The binder covers a largely hydrophobic patch on a thiamine-binding protein domain-containing protein from Actinomycetota, where the start of a helix lies beside a few strands and a short loop. The binder is a nanobody, and both chains are numbered sequentially, without an antibody numbering scheme.

Target sequence: MPSYRVRMVIGLVHAGVDPADVLPQAVAAGRARTAVESGQVDLVRGLPCVTVRFEAADDLEAARVGRAVVERVDELAVVETSRITRRTGNRWSPMRA

Starting nanobody: QVQLVESGGGSVQAGGSLRLSCVASGDTFSIKILGWFRQAPGKEREGVAALLKAWNVTYYADSVKGRFTVSLDNAKNTVYLQMNSLKPEDTALYYCAASTRYISHVFSAAKYAYWGQGTQVTVSA

Predicted starting complex, target first:
Amino acid sequence: MPSYRVRMVIGLVHAGVDPADVLPQAVAAGRARTAVESGQVDLVRGLPCVTVRFEAADDLEAARVGRAVVERVDELAVVETSRITRRTGNRWSPMRA
Amino acid sequence: QVQLVESGGGSVQAGGSLRLSCVASGDTFSIKILGWFRQAPGKEREGVAALLKAWNVTYYADSVKGRFTVSLDNAKNTVYLQMNSLKPEDTALYYCAASTRYISHVFSAAKYAYWGQGTQVTVSA
Repeated sequence: MPSYRVRMVIGLVHAGVDPADVLPQAVAAGRARTAVESGQVDLVRGLPCVTVRFEAADDLEAARVGRAVVERVDELAVVETSRITRRTGNRWSPMRA
Repeated sequence: QVQLVESGGGSVQAGGSLRLSCVASGDTFSIKILGWFRQAPGKEREGVAALLKAWNVTYYADSVKGRFTVSLDNAKNTVYLQMNSLKPEDTALYYCAASTRYISHVFSAAKYAYWGQGTQVTVSA
């Protein structure tokens, strides 16, 4: 199955939310729909960037999974930007929306 | 102000284990990143492990991945470095460091404002 990832640049975590819950909940949202390969947090220009890597049959399914992950994270934190890409060899390419 | 005090260093034979501790005091609520660095004689200081405190996310240098584990006890403001399967090349002075800001490269020592005095780890063949 093709590999995809959704990357979310995170602003403020909402009041009452533990930042440590954000990545596990993002992963859980993906796992409710498909096989999640990994989840990670990177620091990009002083902001946490949450990435969930998952399998989907095609770009349409990947868009649905990615949307579900973003919606779950948005309940916990401000998602400043989000982007879904597809793995092509060793590179990550844009999807056709 | 943040103060950091390391302990737990010592001598051990190759294959052994040690656990380092770093007690943080002062303005610990401002800490965003806790890092472990090491410096061997004649070498530059290098990052070993780091913890993104509020997010509970860990990072490891490739040379220690799978052997070292960083963890935090928030109640004691203490970060630990569990070192297993130690090798002679792990011999170094180990430092605890803290940043009150997020940084893009967690092993960039110059970006950490607060440092402990270091604790020596010696691994004999």

Every structure and outcome here is a computed prediction, untested by experiment. Substitutions are always in the nanobody, and each variant is built on and compared with the running best, initially the starting design.

Variant 1 is I33W/A54W/Y59F. In CDR1, I33 grazes target L43; in CDR2, A54 rests on target P19 and Y59 hydrogen-bonds to the backbone of target V41. The trio presumably makes the binder inferior to the running best. No reliable pose emerges. Crowding by the tryptophans and loss of the tyrosine hydroxyl are both plausible causes.

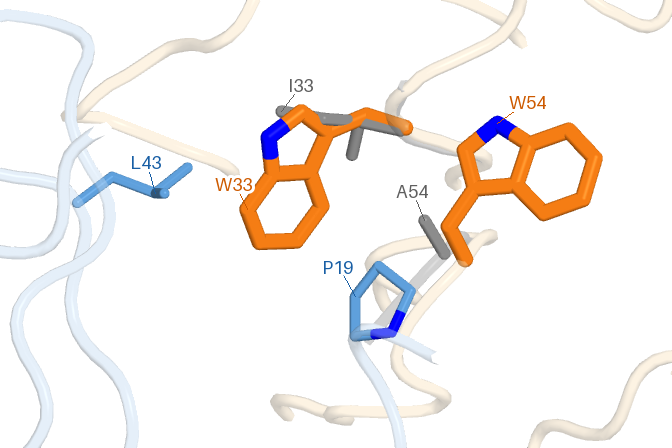
A54W and I33W laid onto the earlier pose near target P19 and L43, with old side chains gray, new ones orange and target residues blue. These views use one predicted model apiece and draw its polar contacts as dashes; the discussion ignores those that don't recur across predictions.

Variant 2 is Y59L alone, replacing the hydrogen-bond partner of target V41. If tested, it should come out behind the running best. Its placement is uncertain. Leucine's side chain cannot hydrogen-bond, which suggests that position 59 needs a polar tip.

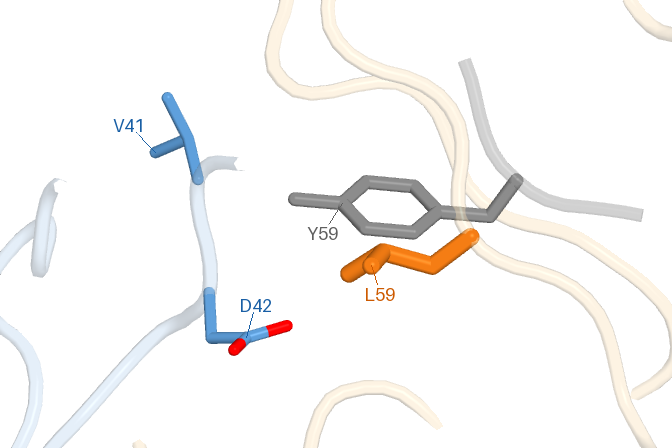
Y59L beside target V41 and D42.

Variant 3 is I33V/L52M/Y59F. Target L43 is brushed by I33 and packed against by CDR2's L52, while Y59 bonds to target V41. As a result of these substitutions, predicted affinity decreases. The complex cannot be modelled with confidence. The hydroxyl at 59 is missing again, though either other change could contribute.

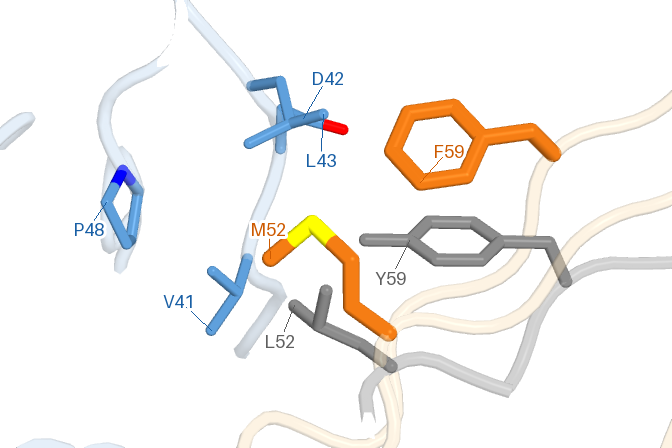
L52M and Y59F near target V41, D42, L43 and P48.

Variant 4 is A54Q/W55F/V106I. A54 sits on target P19, CDR3's V106 skims target L43, and CDR2's W55 nestles among target I10, P19, V22, V41, P48 and V50. The verdict on the target is a probable impairment. No dependable pose appears. Phenylalanine may underfill that hydrophobic pocket, or glutamine may crowd the proline.

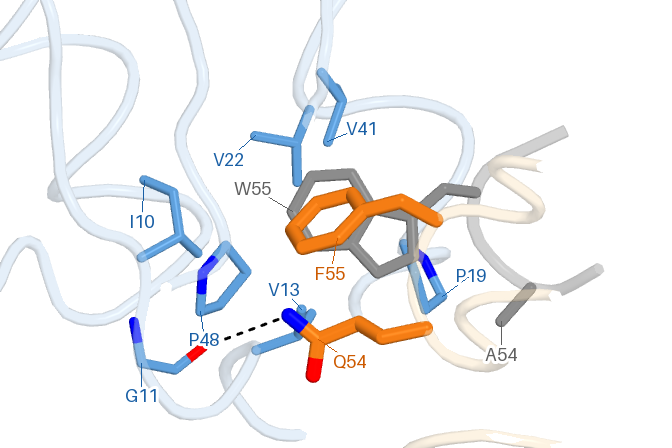
W55F and A54Q among target I10, P19, V22, V41 and P48.

Variant 5 is V57P/Y59W/Y102L. In CDR2, V57 and Y59 both meet target V41, and in CDR3, Y102 lies against target L43 and G46. If the binder takes on these substitutions, its engagement will likely be impaired. Its position is unresolved. Proline could distort the backbone, and both tyrosine contacts change at once, so no single cause stands out.

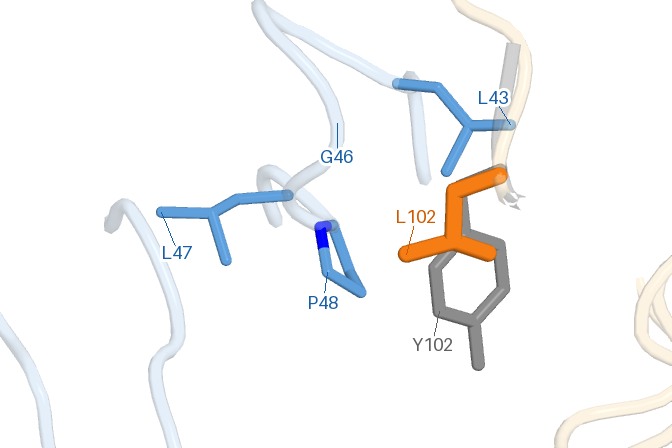
Y102L laid onto the earlier pose near target L43, G46, L47 and P48.

Variant 6 is Y59K/S104D. Y59 bonds to the backbone of target V41, while S104, in CDR3, only brushes target L43 and R45. Think of the pair as a large predicted upgrade to binding, and it becomes the running best. K59 keeps the backbone bond and adds a salt bridge to target D42. D104 packs against target V44 and R45 and hydrogen-bonds to the backbone of R45 and G46, while W55 now reaches target V13. Lysine suits an acidic neighbour, and aspartate can accept bonds from a loop's backbone amides, so both may help.

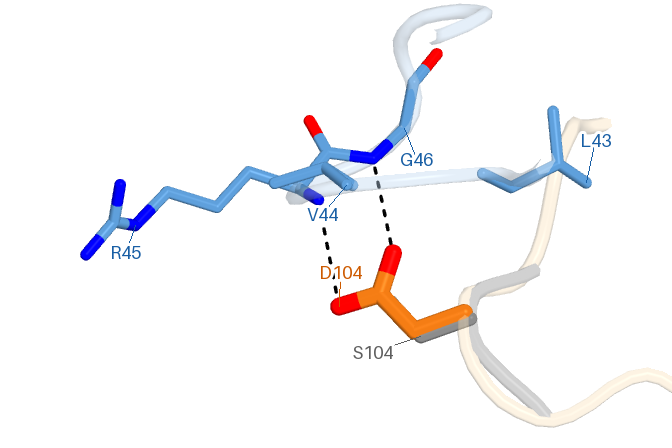
S104D beside target L43, V44, R45 and G46.

Variant 7 is A54S. In the running best, A54 rests on target P19 and shares a backbone-to-backbone hydrogen bond with target A20. The substitution presumably leaves binding on par with the running best, and it is not kept. Both contacts persist, probably because serine is also small and the bond needs no side chain.

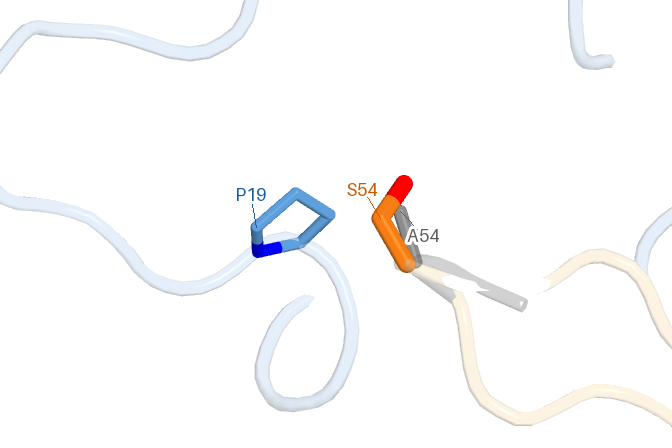
A54S beside target P19.

Variant 8 is I33L, where isoleucine makes only glancing contact with target L43. If tested, it should come out ahead of the running best, so it is carried forward. L33 now packs properly against target L43. The two side chains are isomers, so the gain probably comes from shape: leucine branches farther from the backbone.

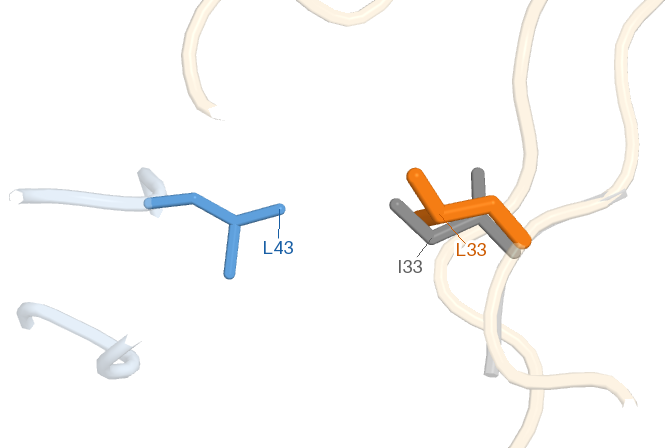
I33L beside target L43.

Variant 9 is F29D/L33V/V57A. F29, in CDR1, has no lasting target contact, L33 leans on target L43, and V57 on target V41. As a result of these changes, predicted affinity drops sharply. D29 makes no steady contact, V33 loses target L43, and A57 still touches V41. K59 also loses its backbone bond, and D104 its packing on target V44. Shorter side chains may loosen the interface, and removing F29 could unsettle CDR1.

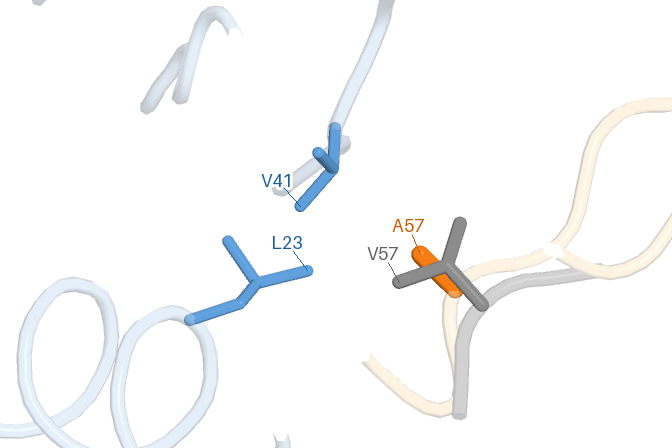
V57A near target L23 and V41.

Variant 10 is W55M/Y102M. W55 occupies the hydrophobic pocket, and Y102 covers target L43 and G46. On the target, this is a probable severe impairment. No trustworthy pose remains. Methionine is hydrophobic but narrow and flexible, and may be a poor stand-in for a flat ring at either site.

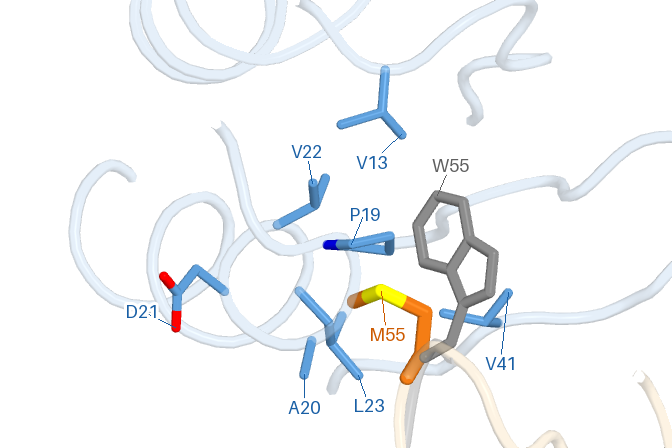
W55M laid onto the earlier pose near target V13, P19, V22 and V41.

Variant 11 is A54V/Y102F. A54 meets target P19 and A20, and Y102 meets target L43 and G46. If the binder takes on this pair, its engagement will likely be badly impaired. It cannot be placed with confidence. Branched valine may be too bulky beside the helix, or the hydroxyl of Y102 may matter in a way its contacts do not reveal.

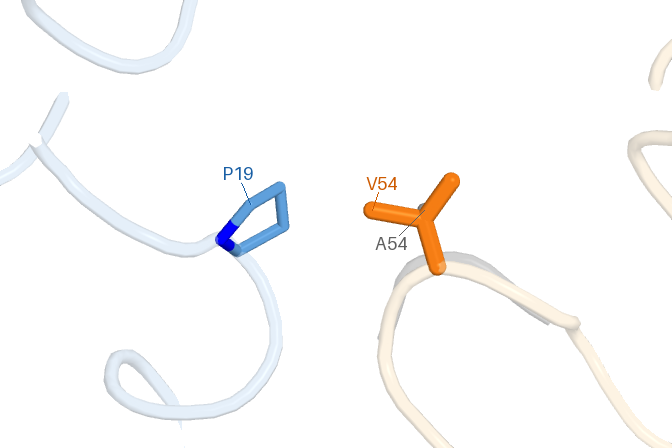
A54V laid onto the earlier pose beside target P19.

Variant 12 is V57I/Y102H. V57 touches target V41, and Y102 touches target L43 and G46. Think of it as a predicted downgrade to binding. The pose shifts: I57 spreads over target V41, D42, L43 and P48, while H102 bonds to the backbone of target R45 and packs against G46 and L47. L52 trades target V41 for P48, L33 loses target L43, and A54 stops packing on target P19. The new contacts apparently fail to repay those lost.

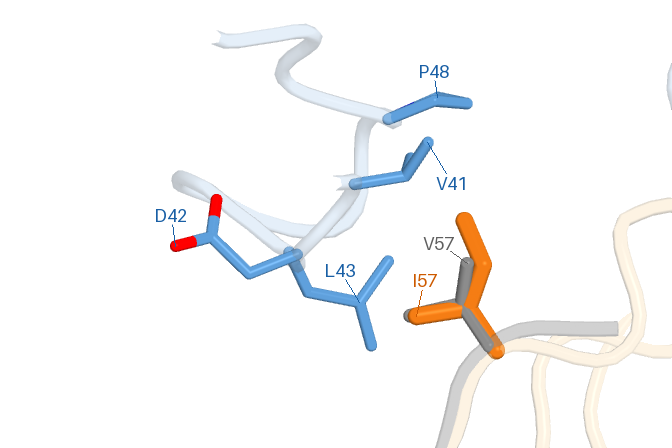
V57I near target V41, D42, L43 and P48, with the old binder laid onto the new pose.

Variant 13 is A113G, at a CDR3 position without steady target contact. It presumably binds on par with the running best, which stays as it is. Glycine makes no lasting contact either, so the methyl group seems dispensable.

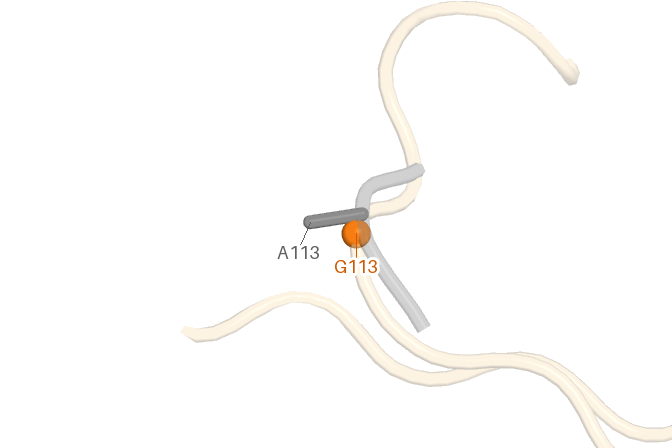
A113G, with no target residue close enough to draw.

Variant 14 is A54S/D104V. A54 meets target P19 and A20, while D104 grips the target's V44 to G46 stretch. If tested, it should come out far behind the running best. No credible pose is found. Because A54S was neutral alone, the likely cause is valine, whose side chain cannot make aspartate's hydrogen bonds.

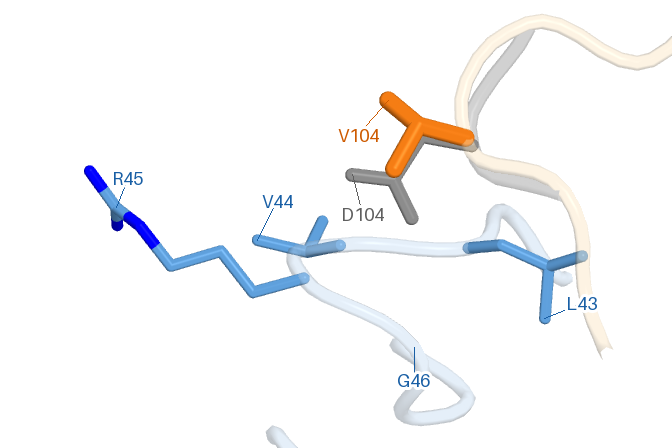
D104V laid onto the earlier pose near target L43, V44, R45 and G46.

Variant 15 is A54S/N56A/H105D. A54 meets target P19 and A20, CDR2's N56 grazes A20, and CDR3's H105 has no steady contact. As a result of these substitutions, predicted affinity increases, and all three are carried forward. The three positions keep the contacts they had; elsewhere, D104 adds target L43 and W55 loses target V13. This does little to explain the gain. A54S was neutral earlier, pointing to N56A, H105D or the combination.

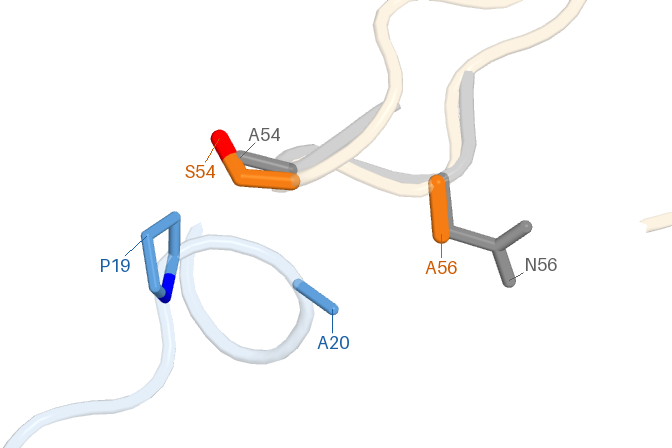
A54S and N56A near target P19 and A20.

Variant 16 is S54L/W55H/K59Y. S54 meets target P19 and A20, W55 fills the pocket, and K59 bonds to target V41 and D42. On the target, this is probably a major impairment. The pose becomes unreliable. Leucine may crowd the helix, histidine is small and polar for the pocket, and tyrosine cannot form the salt bridge.

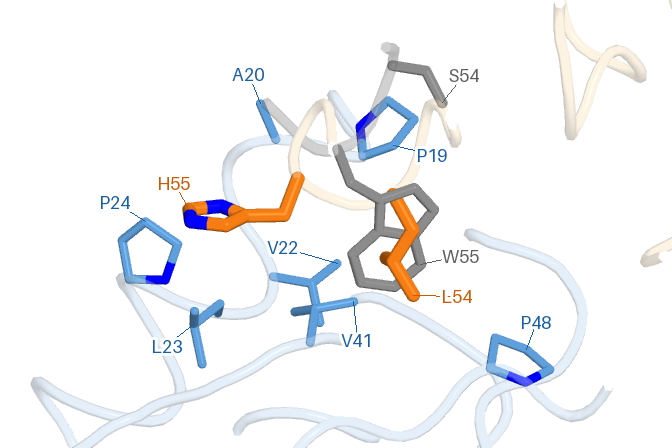
W55H and S54L near target P19, A20, V22, V41 and P48.

Variant 17 is K59D/Y102I/D104F. K59 pairs with target D42 and bonds to V41, Y102 lies on target L43, G46 and P48, and D104 holds target L43 to G46. If the binder takes on these changes, its engagement will likely be greatly impaired. No convincing pose results. Aspartate at 59 may repel target D42, while 102 loses its ring and 104 its hydrogen-bonding group.

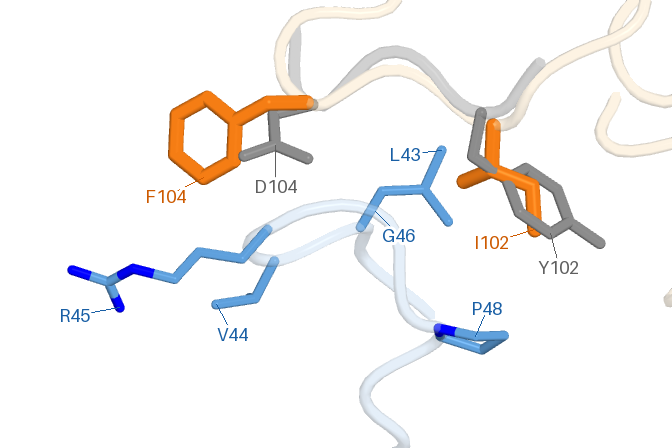
D104F and Y102I laid onto the earlier pose near target L43, V44, R45, G46 and P48.

The best design overall is variant 15, carrying I33L/A54S/N56A/Y59K/S104D/H105D. It is predicted to bind far better than the start, with a confidently modelled interface.

Final nanobody: QVQLVESGGGSVQAGGSLRLSCVASGDTFSIKLLGWFRQAPGKEREGVAALLKSWAVTKYADSVKGRFTVSLDNAKNTVYLQMNSLKPEDTALYYCAASTRYIDDVFSAAKYAYWGQGTQVTVSA

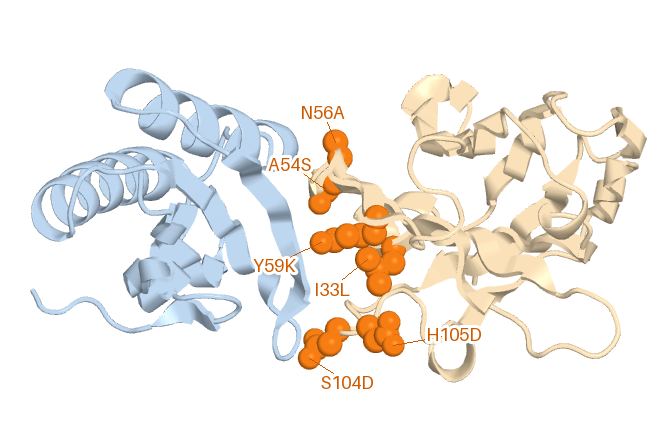
The final complex, with the target pale blue, the binder pale orange and side chains that differ from the start as orange spheres.

On this target, the predictions favor a hydrophobic centre with polar anchors at its edges. At the centre, they favor tryptophan at binder position 55, in the pocket around target I10, P19, V22, V41, P48 and V50, and a small alanine or serine at 54, against the helix. Binder L33, L52, V57 and Y102 cover target V41 and L43 between them, with leucine preferred to isoleucine at 33. At the edges, they favor lysine at 59, for target D42 and the V41 backbone, and aspartate at 104, for the backbone of target R45 and G46. Binder A56 and D105 belong to the best design, but their roles are unclear.

The predictions disfavor bulk at 54, smaller side chains at 55, replacing Y102, a nonpolar or acidic residue at 59, and a hydrophobic one at 104. Most of these warnings come from combined substitutions, so they are less certain than the single-substitution results at 33 and 59.